# Designing a nanobody against PrtN

Our target is the pyocin activator protein PrtN, from Pseudomonadota.

Target sequence: MQNSISVNAEMIEKILFDRHGPLITDDDLRIALGYKSTEAFRQALTRKTVPIPIFTFENRRGKYALVKDVAHLLATLRNDALTK

Starting nanobody, numbered sequentially along the chain: EVQLVESGGGLVQPGGSLRLSCAASRFSIMIYIMYWVRQAPGKGLEWVSEITGADDYTKYPDSVKGRFTISRDNAKNTLYLQMNSLRPEDTAVYYCAAKRPKFDDGDDDGEPDYRGQGTLVTVSS

Predicted structure:
């Protein structure tokens, strides 16, 4: 049994999946990642500092991420804060 | 506590190569902007390279572009700097640094959240 980032990520993923399904996009994505404004998120995308894959679909507007990847990031951020 | 520990420095002839490593502990380099800076004798700090984001996007100043390659292994929590075609002017103490990406519109003060103790690279005949 793992008691680490993986276990926390699975718990967060279940919560996010129940709300959004497997994909999260645009403002929901910004909020989930913790960017305080649309401009802050846009700047992070332009500077390529978002630490998970962000992707688009042809002929469809919006920036997307897998809920699984968001959950892993949130678990990592939480773990880093606790180990400081 | 958080630590960044550089290694791989040493004495090398002009035209030679070195690979620097930076082992990070107690934080995940994946979520940080990771970078190298150097300080030549009697000079200020000079930014050398940067790696960030899920696609390991890299940036270099003209002074090292084409000669230096930054990389990282997130599973080993380790940052690397491959230095090729070394010149005497590359002589410096090289520091590994980490800065958390901004989540707001606030100012970038340029200061790292973490910086290592440095490793000396001497390029001399």
């Amino acid at each position: 049994m793992q008691n680490s980032i993986s276990v926390n990520a699975e718990m967060i993923e279940k919560i996010l999946f129940d709300r959004h399904g497997p994909l999260i996009t645009d403002d929901d994505l910004r909020i989930a990642l913790g960017y305080k404004s649309t401009e802050a998120f846009r700047q992070a995308l332009t500077r390529k500092t978002v630490p998970i894959p962000i992707f688009t679909f042809e002929n469809r507007r919006g920036k997307y991420a897998l809920v699984k990847d968001v959950a892993h990031l949130l678990a990592t951020l939480r773990n880093d804060a606790l180990t400081k | 506590e958080v630590q960044l520990v550089e290694s791989g420095g040493g004495l090398v002839q002009p035209g030679g190569s070195l690979r620097l490593s930076c082992a990070a502990s107690r934080f995940s380099i994946m979520i940080y902007i990771m970078y190298w800076v150097r300080q030549a004798p009697g000079k200020g700090l000079e930014w050398v390279s940067e790696i960030t984001g899920a696609d390991d996007y890299t940036k270099y100043p003209d002074s090292v572009k084409g000669r230096f390659t930054i990389s990282r292994d997130n599973a080993k929590n380790t940052l690397y700097l491959q230095m090729n075609s070394l010149r005497p002017e590359d002589t410096a103490v090289y520091y590994c640094a980490a800065k958390r990406p901004k989540f707001d519109d606030g100012d970038d003060d340029g200061e790292p959240d973490y910086r290592g103790q440095g490793t000396l690279v001497t390029v001399s005949s």

Every structure and outcome here is a computed prediction, and none comes from an experiment.

## T to S at position 52, K to R at 102, D to Y at 108

In the binder's CDR2, T52 rests against target T49. In CDR3, K102 grazes target Y35 and D108 has no steady partner. When we examine this variant's binding, the prediction is a gain over the start.

S52 keeps its contact and hydrogen-bonds to the backbone of target K48. Y108 lies against target R47, which also forms a salt bridge with binder D107. These additions plausibly help, though we cannot apportion credit. All three edits enter the parent sequence, our best design so far, which changes only when a variant beats it.

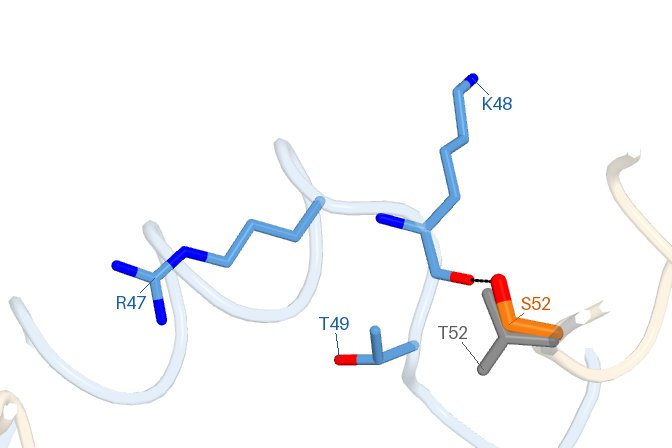
T to S at position 52, with the old side chain gray, the new one orange, and target R47, K48 and T49 blue. Dashes in these pictures mark polar contacts in a single prediction; some don't hold up in repeat predictions, and the text doesn't count them.

## I to L at position 31, D to N at 55, R to N at 102

I31 in CDR1 touches target L77, D55 in CDR2 has no lasting contact, and R102 brushes target Y35. Predicted binding worsens sharply. No reliable complex emerges, so contacts cannot tell us why.

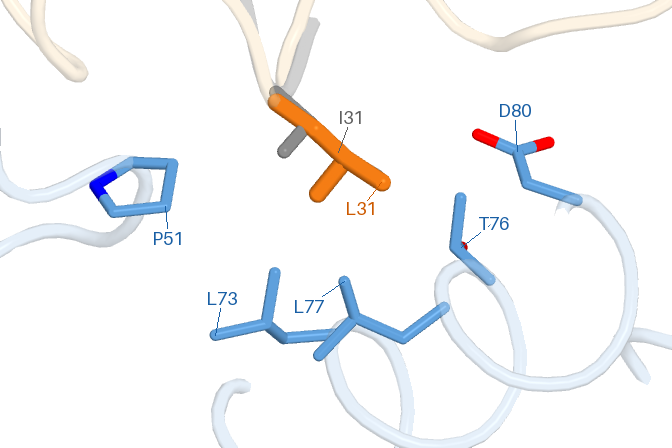
I to L at position 31, with target P51, L73, T76, L77 and D80.

## I to Y at position 31, S to Q at 52, D to Q at 104

Binder I31 meets target L77, S52 bonds to the target's K48 backbone, and D104 skims target K36, A40 and Q43. These edits are predicted to leave a poorer binder.

Y31 reaches target P51, H72, L73 and T76, but Q52 loses the backbone bond and binder S28 loses a hydrogen bond to target D80. The larger side chains may shift the fit.

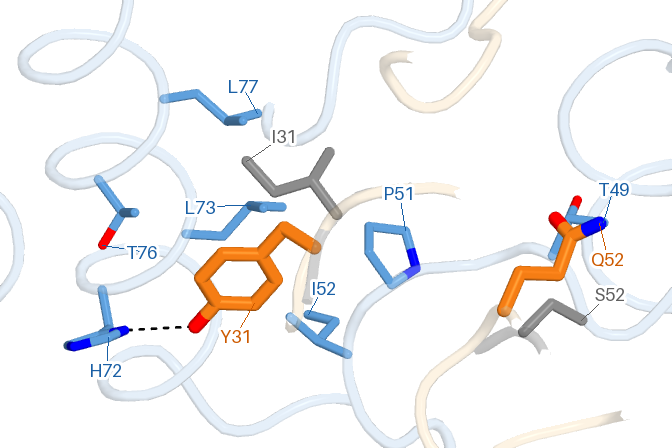
I to Y at position 31 and S to Q at 52, with target T49, P51, H72 and L73.

## M to H at position 30, Y to D at 57, F to Y at 103

M30 in CDR1 sits on the target's helical residues H72, L73 and T76. Y57 in CDR2 touches target K48, while F103 covers target G34 and Y35 and pairs backbones with K36. The modelled complex appears less stable.

H30 makes only glancing contact and Y103 leaves target G34, though D57 stays on K48. Lost packing is a likely cause.

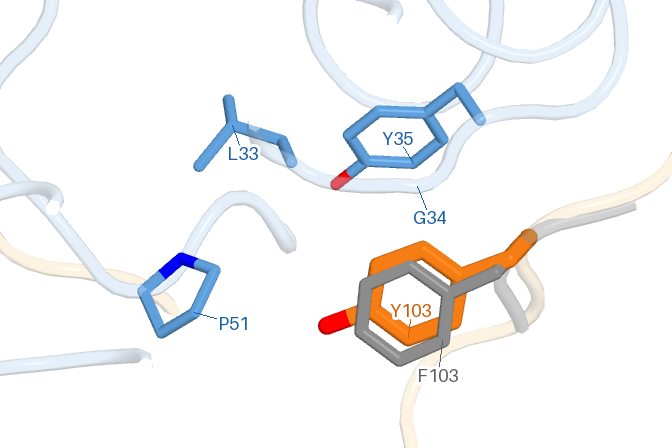
F to Y at position 103, with target L33, G34, Y35 and P51.

## M to W at position 30, G to S at 53, D to Y at 105

Binder M30 lies on that helix, G53 pairs backbones with target K48, and D105 skims target S37, E39, A40 and Q43. Here the binding prediction is a loss.

W30 keeps the helix contacts, S53 bonds to the target's V50 backbone instead, and Y105 packs more closely. But binder D107 loses its bridge to target R47, which may outweigh the added packing.

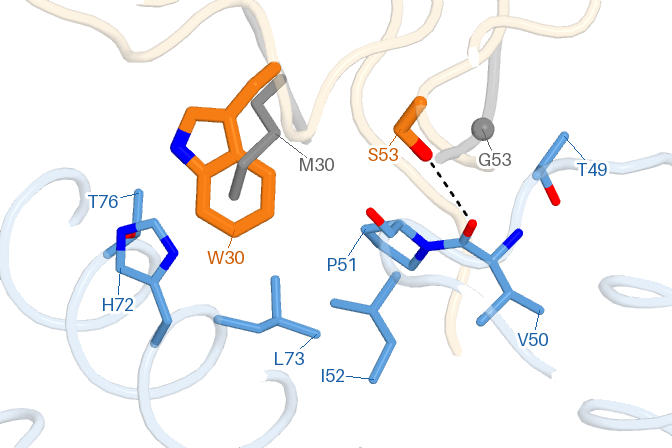
M to W at position 30 and G to S at 53, with target V50, P51, H72, L73 and T76.

## M to L at position 30, Y to K at 57, D to R at 104

These binder residues touch the target's helix, its K48 and, lightly, its K36 region. Computed binding worsens greatly, with no dependable pose. Adding positive charge near target lysines may contribute.

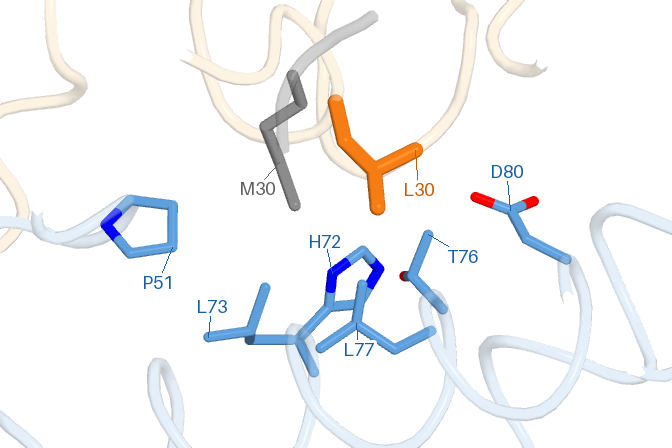
M to L at position 30, with target P51, H72, L73 and T76.

## D to P at position 107

Binder D107 forms the salt bridge with target R47. Proline is predicted to make a poorer binder. It finds no steady partner, and binder M30 slips off target T76. The lost charge pair probably matters, although proline may also distort the loop.

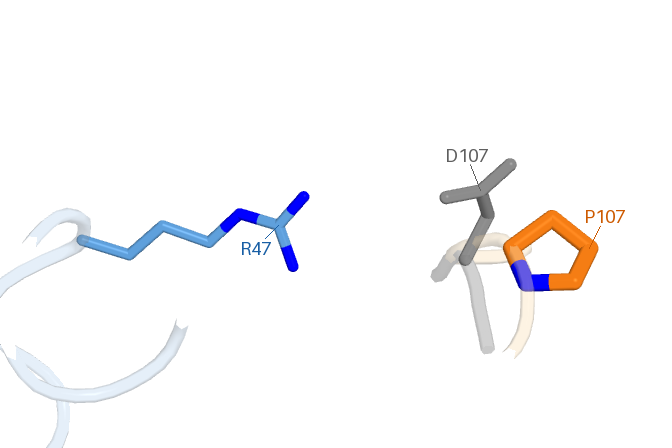
D to P at position 107, with target R47.

## D to M at position 104

D104 in CDR3 only brushes target K36, A40 and Q43. With methionine, the modelled complex appears far less stable, and its geometry is uncertain. Such faint contacts don't explain so large a drop; perhaps aspartate supports the loop's shape.

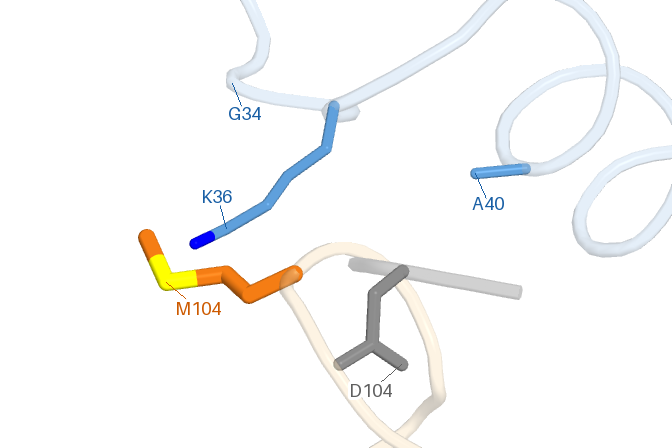
D to M at position 104, overlaid on the parent's pose, with target G34, K36 and A40.

## Y to D at position 32

Y32 in CDR1 grazes target K84. We examine binding with aspartate, and the computed result is a loss. D32 has no stable contact, although binder R100 gains a bridge to target D80 and binder D105 gains hydrogen bonds. New polar contacts elsewhere apparently cannot replace the tyrosine.

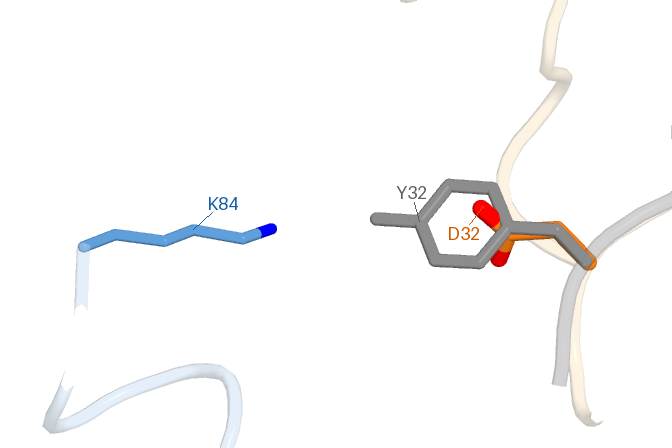
Y to D at position 32, with target K84.

## Y to E at position 32, D to I at 105, D to W at 107

Binder Y32 lightly touches target K84, D105 skims the target's S37 region, and D107 pairs with target R47. Expected binding worsens steeply. We have no trustworthy pose, but tryptophan cannot supply that salt bridge, which may be part of the cost.

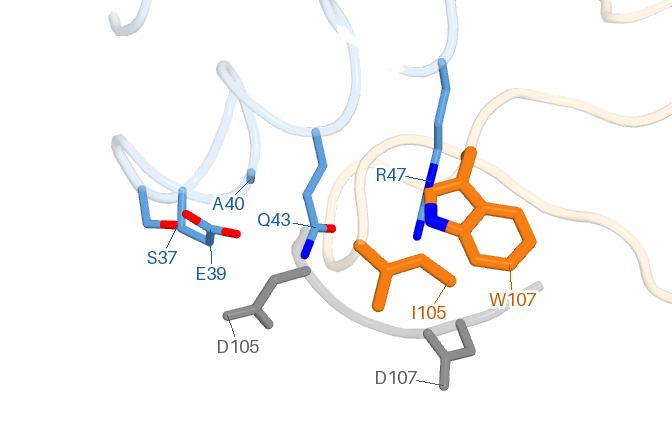
D to W at position 107 and D to I at 105, overlaid on the parent's pose, with target E39, A40, Q43 and R47.

## S to N at position 28, I to K at 31, F to Q at 103

Binder S28 hydrogen-bonds to target D80, I31 meets target L77, and F103 covers target G34 and Y35. The prediction is a much poorer binder, which cannot be placed reliably. Making two hydrophobic contact residues polar is a plausible reason.

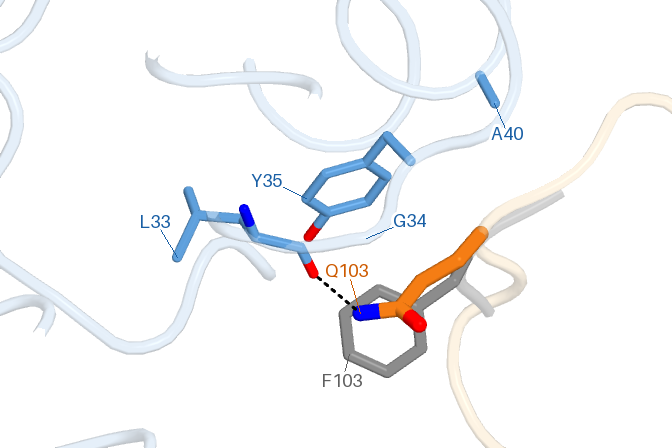
F to Q at position 103, with target L33, G34, Y35 and A40.

## R to N at position 102

Binder R102 scarcely reaches target Y35. With this edit alone, the computed complex appears less stable. N102 makes the same faint contact, but binder M30, F103 and D107 lose target T76, G34 and R47 respectively. Arginine may therefore act indirectly, by positioning CDR3.

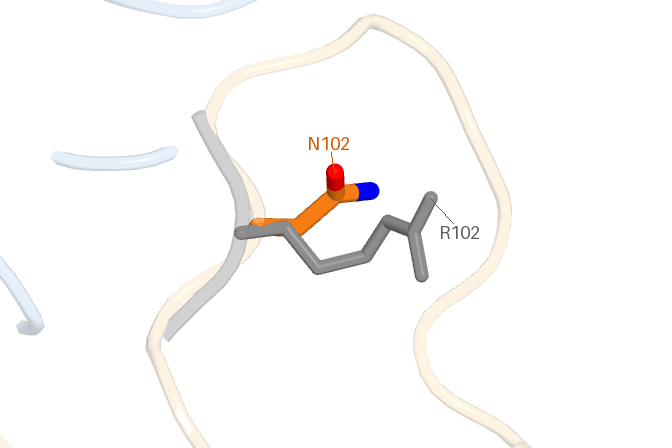
R to N at position 102, with no target residue near enough to draw.

## M to L at position 30

Binder M30 rests on target H72, L73 and T76. For leucine alone, the binding prediction is a loss. L30 leaves the helix and just grazes target P51, suggesting that its shorter, branched chain lacks methionine's reach.

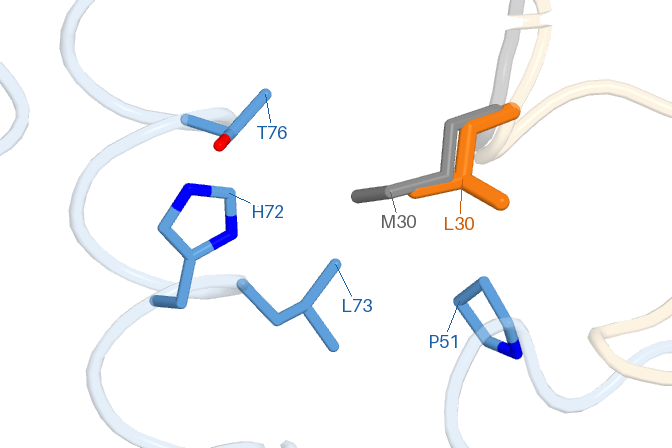
M to L at position 30, with target P51, H72, L73 and T76.

## P to I at position 101

P101 in CDR3 makes only slight contact with target T49. With isoleucine, predicted binding improves greatly.

I101 settles against target P51, and binder M30 joins it. Target D80 gains packing from binder I31 and a salt bridge from R100, while losing its hydrogen bonds to binder S28. M30 also leaves target T76. Covering the target's nonpolar proline ring probably outweighs those losses, and removing the binder's own proline may let CDR3 adjust. This edit joins the parent sequence.

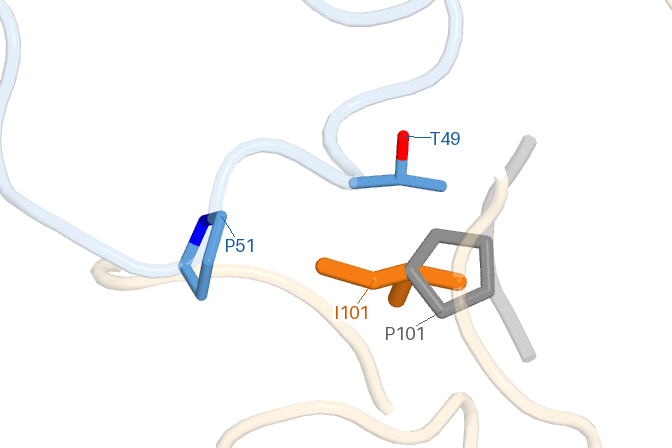
P to I at position 101, with target T49 and P51.

## D to E at position 107

Binder D107 still pairs with target R47. Glutamate is predicted to leave binding about unchanged. E107 keeps the bridge, suggesting that charge matters more than length here. The parent sequence retains aspartate.

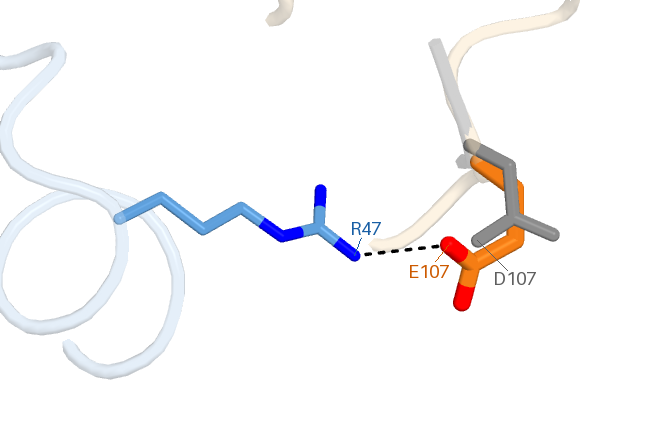
D to E at position 107, with target R47.

## M to F at position 30, S to E at 52, R to K at 100

Binder M30 now touches target P51, H72 and L73. S52 bonds to the target's K48 backbone, and R100 bridges to target D80 near the like-charged K84. The modelled complex appears less stable.

F30 adds target T76, but K100 loses the bridge, and binder positions 52 and 53 lose their bonds to K48. As with glutamine, a long side chain at 52 may crowd this target loop.

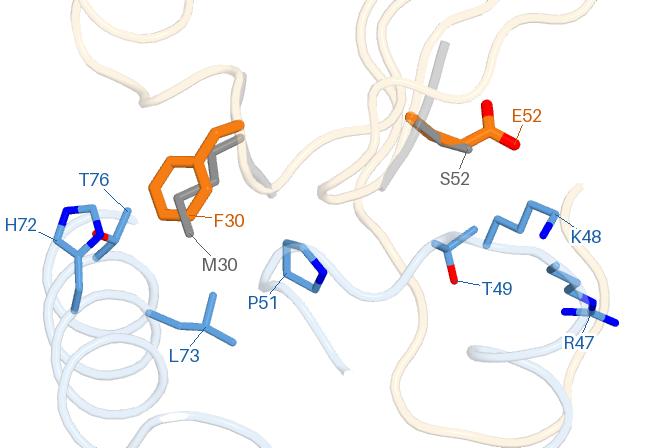
M to F at position 30 and S to E at 52, with target K48, T49, P51, H72 and T76.

## I to L at position 31, D to N at 55, R to N at 102, alongside I101

In the current parent sequence, I31 touches target T76, L77 and D80, D55 has no steady partner, and R102 brushes target Y35. The binding prediction is a large loss.

L31 keeps its contacts, and neither asparagine engages the target. Binder S52, G53 and A54 all lose their bonds to the target's backbone. That loosening of CDR2 is a likely cause, though we cannot assign it to one edit.

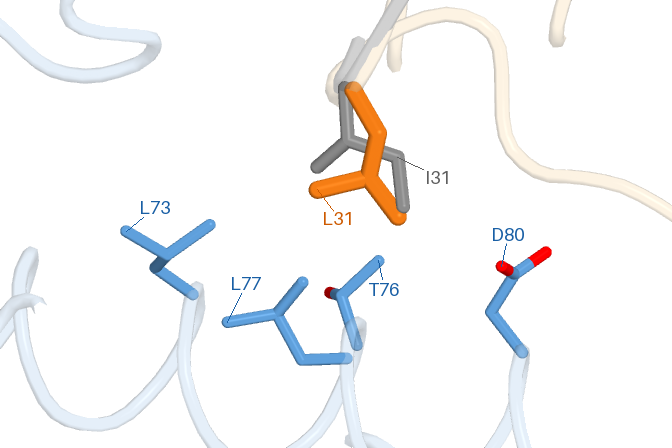
I to L at position 31, with target L73, T76, L77 and D80.

## Y to D at position 108

Binder Y108 now lies against target T49. With the original aspartate restored, computed binding worsens. D108 gains a salt bridge to target R47, but the tyrosine's packing goes and binder I31 leaves target T76. With D107 already pairing that arginine, a ring seems more useful than another acid.

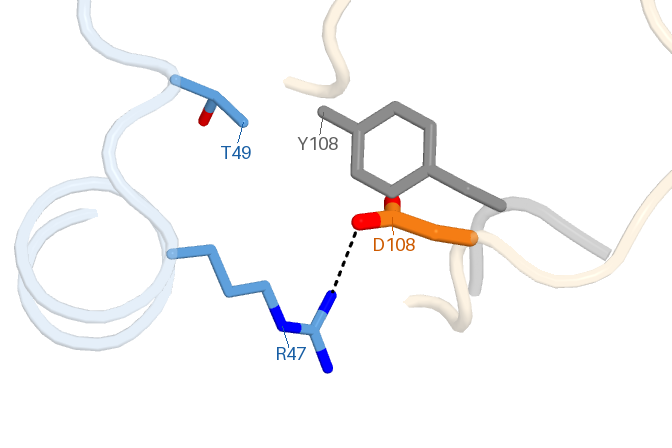
Y to D at position 108, with target R47 and T49.

## R to H at position 26, I to V at 31, F to W at 103

R26 in CDR1 grazes target T83, I31 meets target T76, L77 and D80, and F103 covers target G34, Y35 and L77. These edits are predicted to leave a poorer binder.

V31 and W103 both reach target P51, but V31 gives up T76 and D80. Binder S28 regains its bonds to target D80, while R100 loses its bridge and Y108 leaves target T49. The exchange seems unfavorable, with no single edit isolated.

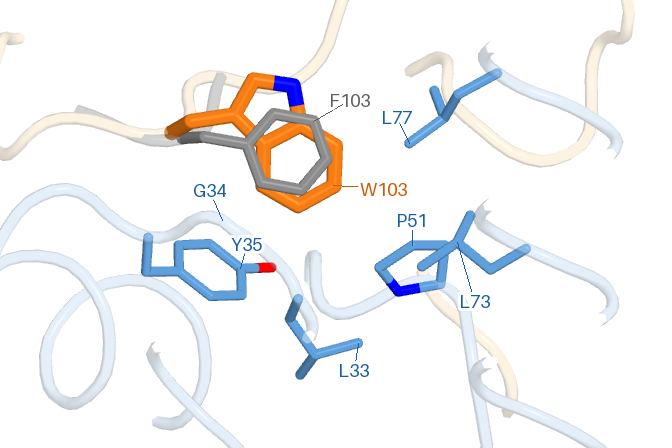
F to W at position 103, with target G34, Y35, P51 and L77.

## The resulting nanobody

The best design carries T to S at position 52, P to I at 101, K to R at 102 and D to Y at 108. Its interface is modelled with confidence, and it is predicted to bind far better than the start.

Final sequence: EVQLVESGGGLVQPGGSLRLSCAASRFSIMIYIMYWVRQAPGKGLEWVSEISGADDYTKYPDSVKGRFTISRDNAKNTLYLQMNSLRPEDTAVYYCAAKRIRFDDGDYDGEPDYRGQGTLVTVSS

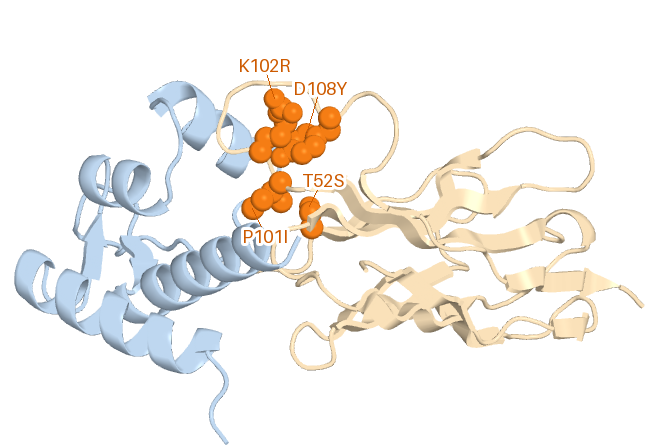
The final complex, with the target pale blue, the binder pale orange and the changed side chains as orange spheres.

## What PrtN wants from a binder

The predictions favor hydrophobic cover for target P51 and the nearby helix. Isoleucine at binder position 101 is the clearest single gain, accompanied by flexible M30, branched I31 and aromatic F103. They also favor small residues at binder positions 52 to 54, which hydrogen-bond to the target's backbone at K48 and V50.

Around this core, they favor an acid at 107 for target R47, arginine at 100 for target D80, and tyrosines at 32 and 108 for target K84 and T49.

They argue against leucine at 30, proline at 107 and, less certainly because edits came together, long side chains at 52 or polar ones in the hydrophobic core. They also favor keeping binder R102 and D104: a residue that hardly touches the target can still be costly to replace.